Biochemist: The target is a stress-response A/B barrel domain-containing protein from Helotiales incertae sedis: MIPIKVCKRMLALRQNCIHPTTKEPYIVDSTGGRDNSPEGHQGAFSHAFVSHFRNEEDRRYYLEEDPAHLAFVESLKDIIQNVRVVDYTPDVF

The starting nanobody, numbered sequentially along its chain, is: EVQLVESGGGVVQPGGSLRLSCVASRISISDDAMAWYRQTPGNQRDWLATILKSGKTRYADSVKGRFTVSRDNAKNTVYLQMNSLRPEDTALYYCRDVLNAYWGQGTLVTVSS

Co-folded model of the target and the binder:
Amino acid sequence: MIPIKVCKRMLALRQNCIHPTTKEPYIVDSTGGRDNSPEGHQGAFSHAFVSHFRNEEDRRYYLEEDPAHLAFVESLKDIIQNVRVVDYTPDVF
Amino acid sequence: EVQLVESGGGVVQPGGSLRLSCVASRISISDDAMAWYRQTPGNQRDWLATILKSGKTRYADSVKGRFTVSRDNAKNTVYLQMNSLRPEDTALYYCRDVLNAYWGQGTLVTVSS
Repeated sequence: MIPIKVCKRMLALRQNCIHPTTKEPYIVDSTGGRDNSPEGHQGAFSHAFVSHFRNEEDRRYYLEEDPAHLAFVESLKDIIQNVRVVDYTPDVF
Repeated sequence: EVQLVESGGGVVQPGGSLRLSCVASRISISDDAMAWYRQTPGNQRDWLATILKSGKTRYADSVKGRFTVSRDNAKNTVYLQMNSLRPEDTALYYCRDVLNAYWGQGTLVTVSS
């Protein structure tokens, strides 16, 4: 179970992740919440978050360089048990 | 209340060095990433460097190779060693507790001939 404080920190990345050139937030949108699936197919996962990036270059910066994201990821290793990540481009199947 | 207090700012000639300190109270820095930012009048704060809980560091391209961030968890203090200073480094320097979003009040660095 993920503490609410951690969930808020994840959503706050939209404000805290700043593009190194434009000096502005670059995550287009970020949503998330606690699982409420009625079908029971969620497995071991209690929460889901979706973040949207304008392009692959911004996603790479987020994953590899962004200091706010890196600090957040480091904070999770003592808190969460499982992470599953799926990356996709809309309408590409 | 949580406080972050920066010190070590001053006036220095181009090419000179300064070491900034940030002492935290009422919060332990050992549990968080700590970062340095700077700000010139009329502009947003610019990120400079982050030191993670693990000790790993990241730097903005503008200071990479010239600035070094470090921490001393026993003294609850984070440092910024600034070498090869340039006039464009003139700014108010802030430290930040990254996860809890606390800021210090800043220490002024002026680089001028």

Where do they meet?

Structural biologist: On a mostly helical patch. The binder's CDR2 hydrogen-bonds to target Glu74, and its CDR3 lies against target Arg9, Ala71 and Ser75. Its framework touches target Pro67 and forms a salt bridge with Lys23, in a target loop. All structures and outcomes here are model predictions, and experiments might disagree.

Biochemist: What does K53S, in CDR2, do to binding strength?

Structural biologist: Predicted strength falls sharply. Binder Lys53 rests against target Glu74 and hydrogen-bonds to it through the backbone. With serine, no reliable pose emerges, perhaps because it is too short to cover that glutamate.

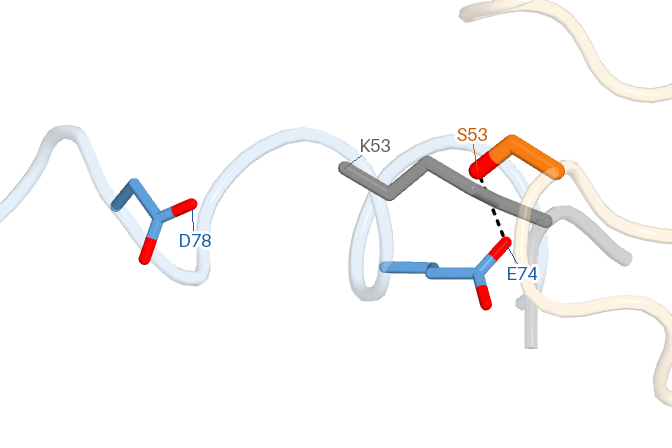
K53S near target Glu74 and Asp78, with the old side chain gray, the new one orange and target residues blue. Only one of the repeated predictions is pictured each time, with dashes for its possible hydrogen bonds; the discussion ignores those that don't recur across predictions.

Biochemist: S54Y with R58E, both in CDR2: tighter, looser or the same?

Structural biologist: Much looser, by prediction, with no dependable pose. Binder Ser54 normally hydrogen-bonds to target Glu74, and Arg58 touches target Leu70. Tyrosine's bulk or the charge reversal near an acidic surface could be responsible.

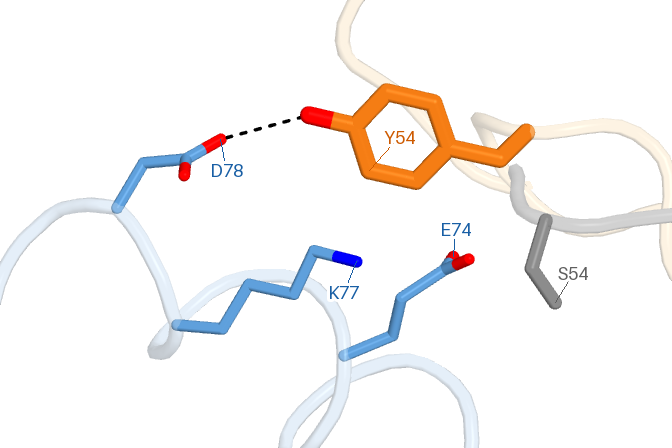
S54Y with target Glu74, Lys77 and Asp78.

Biochemist: Should K53M with V98L go forward?

Structural biologist: Yes, the pair is predicted to boost binding greatly. Binder Met53 keeps the contacts with target Glu74 and adds Ser75. In CDR3, Leu98 reaches target Pro67 as well as the Ala71 that valine touches. Broader nonpolar coverage probably helps, though the edits share the credit. This mutant becomes the running best.

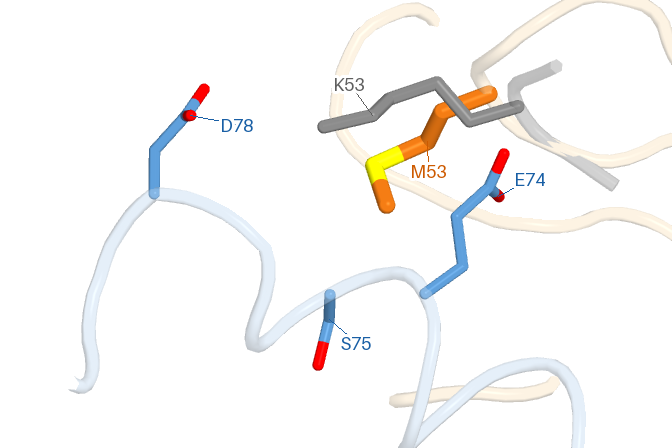
K53M with target Glu74, Ser75 and Asp78.

Biochemist: What is the expected outcome of M53Q with R58Y?

Structural biologist: Probably diminished binding. Binder Gln53 bonds to the backbone of target Ala71, but gives up the Glu74 hydrogen bond and Ser75 contact. Tyr58 touches target Leu70 just as arginine does, so I suspect position 53, without proof.

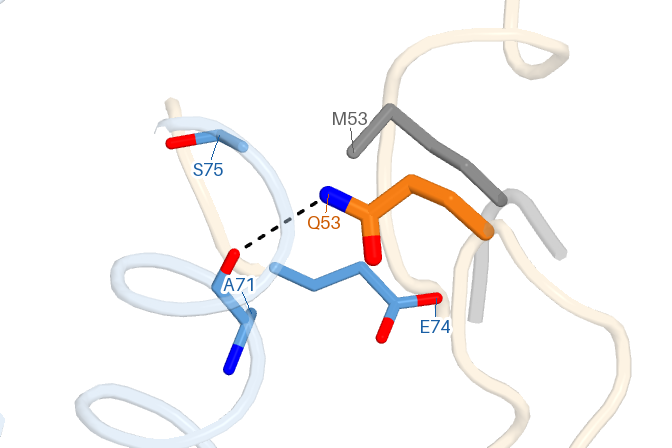
M53Q with target Ala71, Glu74 and Ser75.

Biochemist: How do L52K and S54N together affect binding?

Structural biologist: Predicted binding drops steeply, and the mutant has no trustworthy pose. Binder Leu52 normally covers target Ala71 and Glu74. Lysine may bring charge too near that alanine, or asparagine may upset serine's bonds to Glu74.

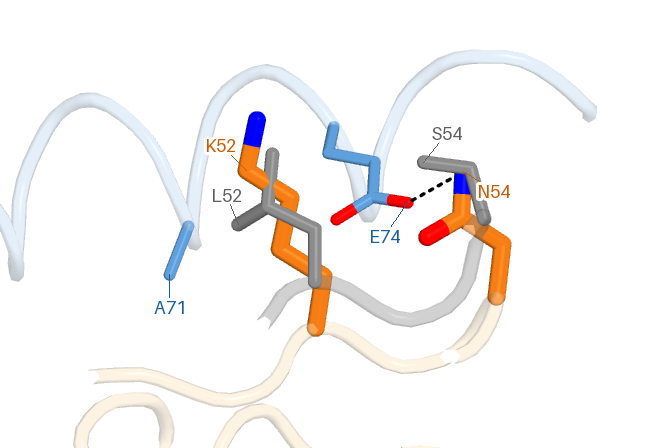
L52K and S54N with target Ala71 and Glu74.

Biochemist: Your verdict on R58N with L99N?

Structural biologist: Far looser in the model. Binder Leu99, in CDR3, nestles among target Arg9, Ala71, Phe72 and Ser75; asparagine offers only a hydrogen bond to the Ala71 backbone. Binder Asn58 also lets go of target Leu70. Both edits sacrifice packing, a likely cost.

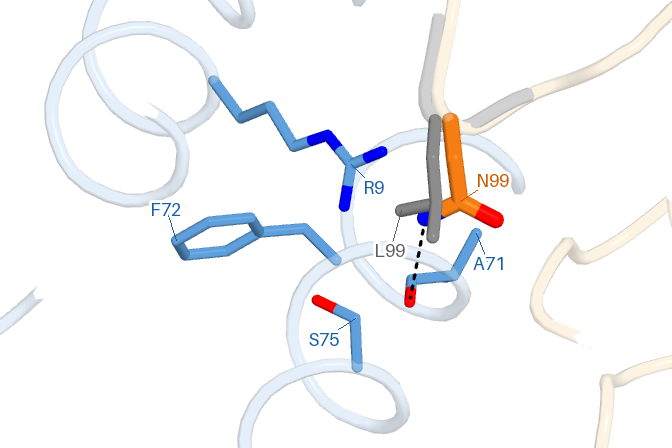
L99N with target Arg9, Ala71, Phe72 and Ser75.

Biochemist: Is L99M worth keeping?

Structural biologist: No, it seems to undermine predicted binding badly. Binder Met99 retains target Arg9 and Ala71 but misses Phe72 and Ser75. Methionine is hydrophobic too, so shape apparently matters here.

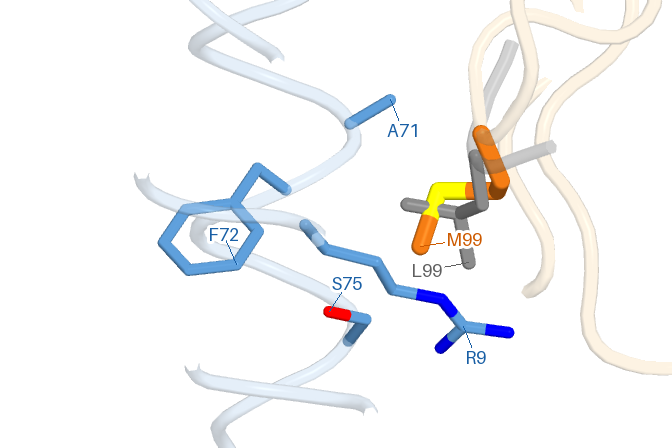
L99M with target Arg9, Ala71, Phe72 and Ser75.

Biochemist: What should I expect from R96S, in CDR3?

Structural biologist: Probably much weaker binding. Binder Arg96 only grazes target Asn16, and serine makes no lasting contact. So small a loss doesn't explain the result; arginine might support the loop's shape.

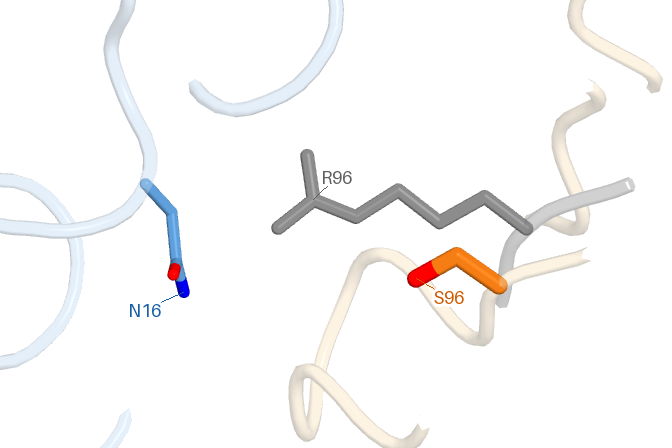
R96S with target Asn16.

Biochemist: What is the impact of S54N with L98F?

Structural biologist: Computed binding strength decreases greatly. Binder Phe98 leaves target Pro67 and reaches Asn16 and Ala68, and the pose shifts. Binder Met53 loses target Glu74, and Asn54 merely brushes it. New salt bridges, from binder Asp31 and Lys56 to target Lys5 and Glu74 respectively, apparently don't compensate.

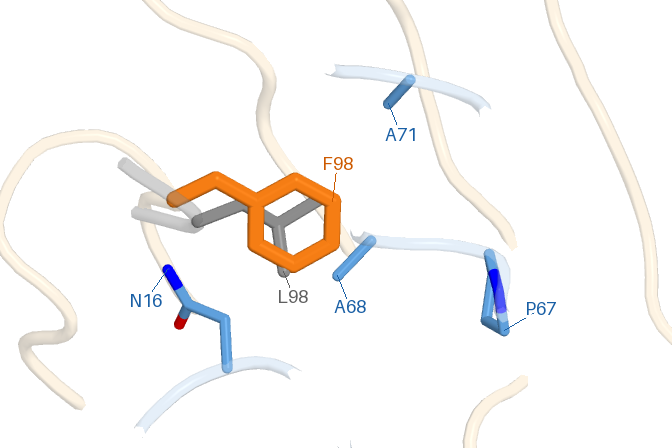
L98F with target Asn16, Pro67, Ala68 and Ala71, the old binder laid onto the new pose.

Biochemist: M53E with L98Y: tighter, looser or the same?

Structural biologist: About the same, as modelled, but in a shifted pose. Binder Tyr98 trades target Pro67 for Arg9, Asn16 and Ala68. Binder Glu53 forms a salt bridge with target Arg9 and a hydrogen bond with Ser75, while binder Ser54 loses its bonds to target Glu74. Gains and losses seem to cancel, and the running best stands.

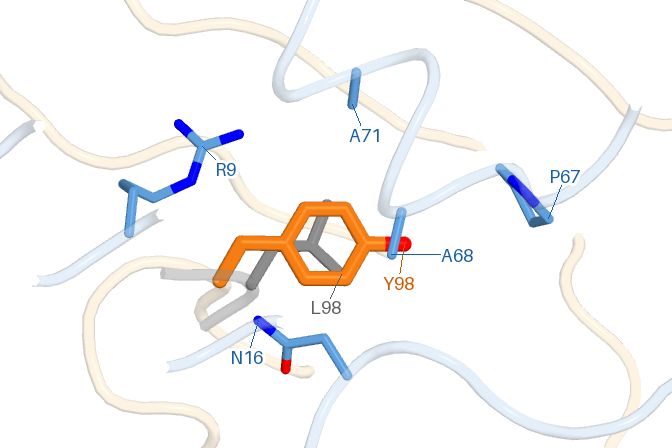
L98Y with target Arg9, Asn16, Pro67, Ala68 and Ala71, the old binder laid onto the new pose.

Biochemist: Should S54G with N100G go forward?

Structural biologist: It's optional, since predicted binding hardly moves, and neither edit is kept. Binder Gly54 preserves the backbone bond to target Glu74, while Gly100, in CDR3, drops asparagine's bond to target Arg9. Both lost side-chain bonds look dispensable here.

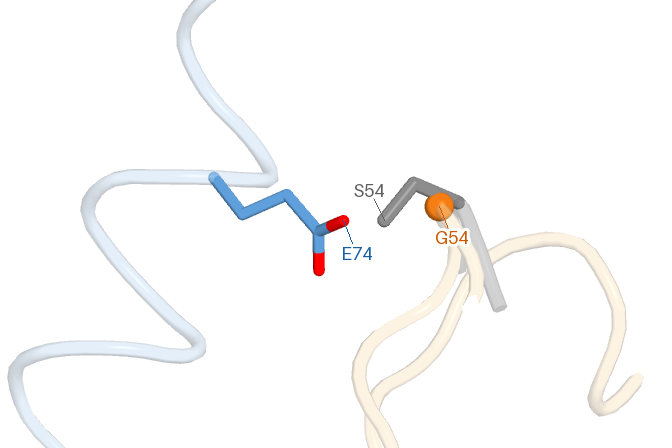
S54G with target Glu74.

Biochemist: What is the likely outcome of L99F?

Structural biologist: Probably unchanged binding. Binder Phe99 keeps leucine's partners, including target Phe72 and Ser75, and its backbone bonds to target Asn16. The pose shifts, gaining salt bridges to target Lys5 and Arg9 but losing the one to Lys23. It looks like an even trade, so leucine stays.

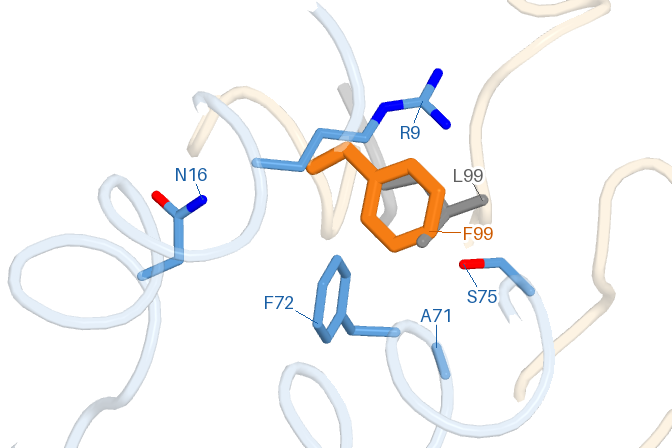
L99F with target Arg9, Asn16, Ala71, Phe72 and Ser75.

Biochemist: What does L52F do to binding strength?

Structural biologist: Predicted strength increases. Binder Phe52 keeps target Ala71 and Glu74 and extends to Leu70. The broad ring plausibly covers more of the helix's nonpolar face, and this edit earns the credit alone. The mutant is now the running best.

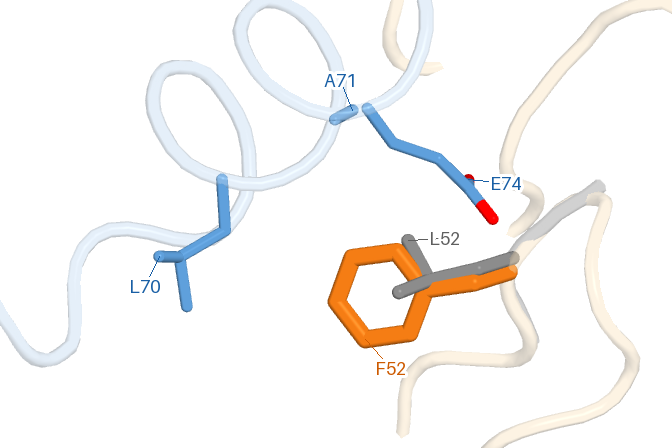
L52F with target Leu70, Ala71 and Glu74.

Biochemist: Your verdict on F52L with M53K, restoring both starting residues?

Structural biologist: Looser, by prediction. Binder Leu52 touches only target Glu74, losing Leu70 and Ala71. Binder Lys53 gains a salt bridge to target Asp78 but stops packing against Glu74 and Ser75. That ion pair seems too little to repay the lost coverage.

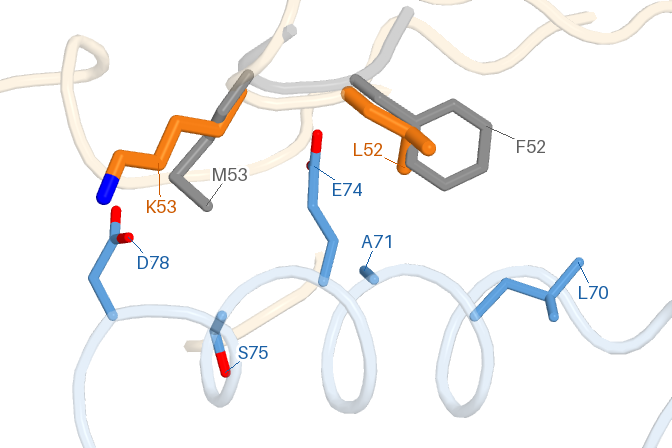
F52L and M53K with target Leu70, Ala71, Glu74, Ser75 and Asp78.

Biochemist: Is N100D with A101S, in CDR3, worth keeping?

Structural biologist: Yes, it is predicted to boost binding. Binder Asp100 turns a hydrogen bond with target Arg9 into a salt bridge. Ser101 hydrogen-bonds to target Asn16, which alanine only skims. Binder Arg96 also bonds to the Asn16 backbone, and Leu98 gains target Ala68. Better polar matching probably helps, though the edits can't be separated. Both join the running best.

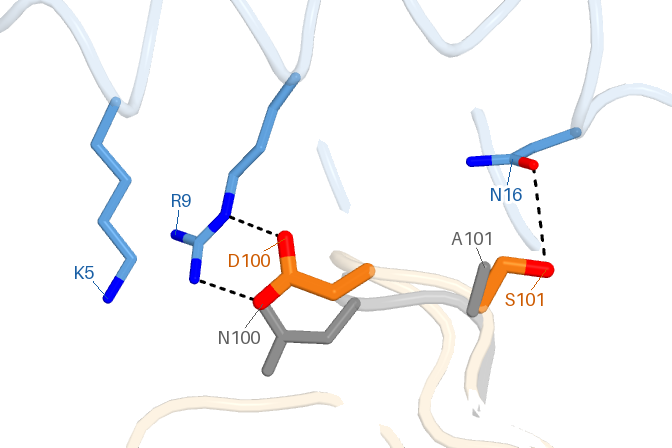
N100D and A101S with target Lys5, Arg9 and Asn16.

Biochemist: What should I expect from S54N with L98I?

Structural biologist: Probably greatly diminished binding. Binder Asn54 keeps the backbone bond to target Glu74 but lacks serine's side-chain bond. Ile98, branching nearer the backbone than leucine, misses target Pro67, and binder Arg96 releases target Asn16. Every mutant carrying S54N fares badly, but always alongside another edit.

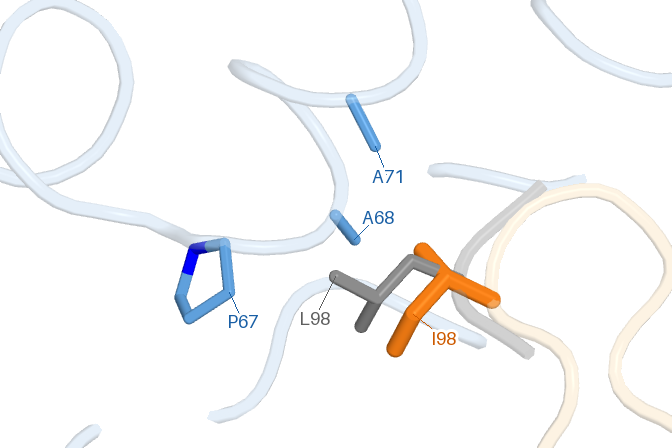
L98I with target Pro67, Ala68 and Ala71.

Biochemist: What is the impact of F52N with L99Y?

Structural biologist: Modelled binding weakens severely. Binder Asn52 abandons target Leu70 and Ala71 and scarcely reaches Glu74, which binder Met53 also loses. Tyr99 gains hydrogen bonds to target Asn16 and Ala71 but gives up Phe72 and Ser75. Added polarity seems to spoil the packing at both positions.

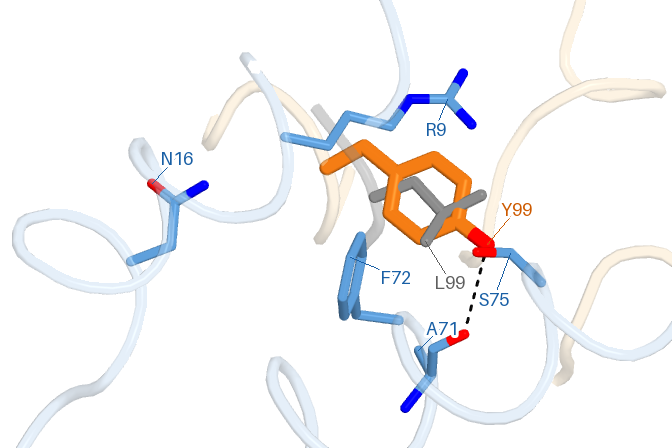
L99Y with target Arg9, Asn16, Ala71, Phe72 and Ser75.

Biochemist: T50F with D100E: tighter, looser or the same?

Structural biologist: Much looser, as computed. Binder Phe50, in CDR2, sits more fully against target Pro67 than threonine does, and Glu100 keeps the salt bridge to target Arg9. Yet binder Phe52 loses target Ala71, Met53 its bond to target Glu74, and Arg58 its touch on target Leu70. Either larger side chain might displace CDR2.

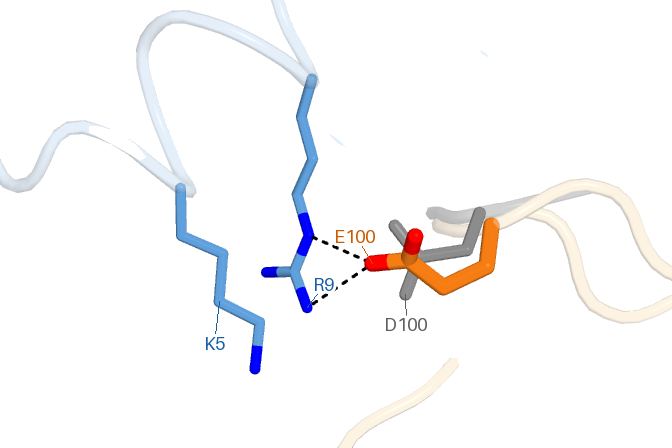
D100E with target Lys5 and Arg9.

Biochemist: Which design comes out best overall?

Structural biologist: The one carrying L52F, K53M, V98L, N100D and A101S. It has a confidently modelled interface and is predicted to bind far better than the start. Its sequence is: EVQLVESGGGVVQPGGSLRLSCVASRISISDDAMAWYRQTPGNQRDWLATIFMSGKTRYADSVKGRFTVSRDNAKNTVYLQMNSLRPEDTALYYCRDLLDSYWGQGTLVTVSS

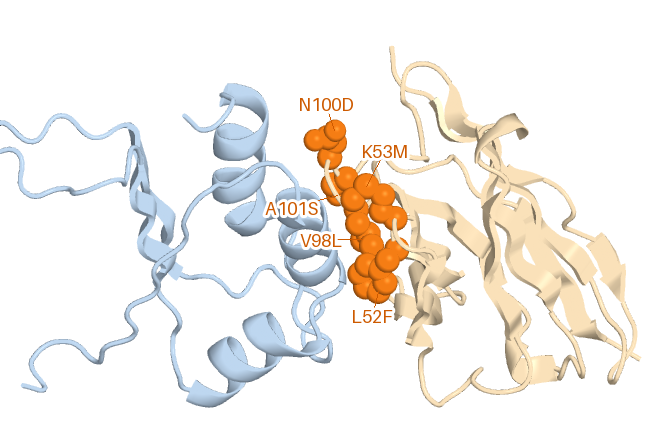
The whole final complex, with the target pale blue, the binder pale orange and side chains that differ from the start as orange spheres.

Biochemist: So what does this target want from a binder?

Structural biologist: The predictions favor well-shaped nonpolar cover for the helix around target Ala71. That means an aromatic ring at binder position 52 reaching target Leu70, methionine at 53 along target Glu74 and Ser75, and leucine at 98 reaching target Pro67. Binder position 99 suits leucine or phenylalanine, which both meet target Phe72 and Ser75.

Around that core, they favor polar partners: a small residue at binder 54 with its backbone bonded to target Glu74, aspartate at 100 facing target Arg9, and serine at 101 and arginine at 96 facing target Asn16. The best design also retains binder Arg58, bonded to the backbone of target Glu64, and framework contacts from Asp46 and Trp47 to target Lys23 and Pro67 respectively.

They argue against serine at binder 53 or 96 and methionine at 99. With less certainty, because those edits come in pairs, they disfavor polar residues at 52 or 99, larger ones at 54, isoleucine or phenylalanine at 98, and lengthening both 50 and 100. Extra hydrogen bonds and salt bridges bring no predicted gain when they come at the expense of the packing.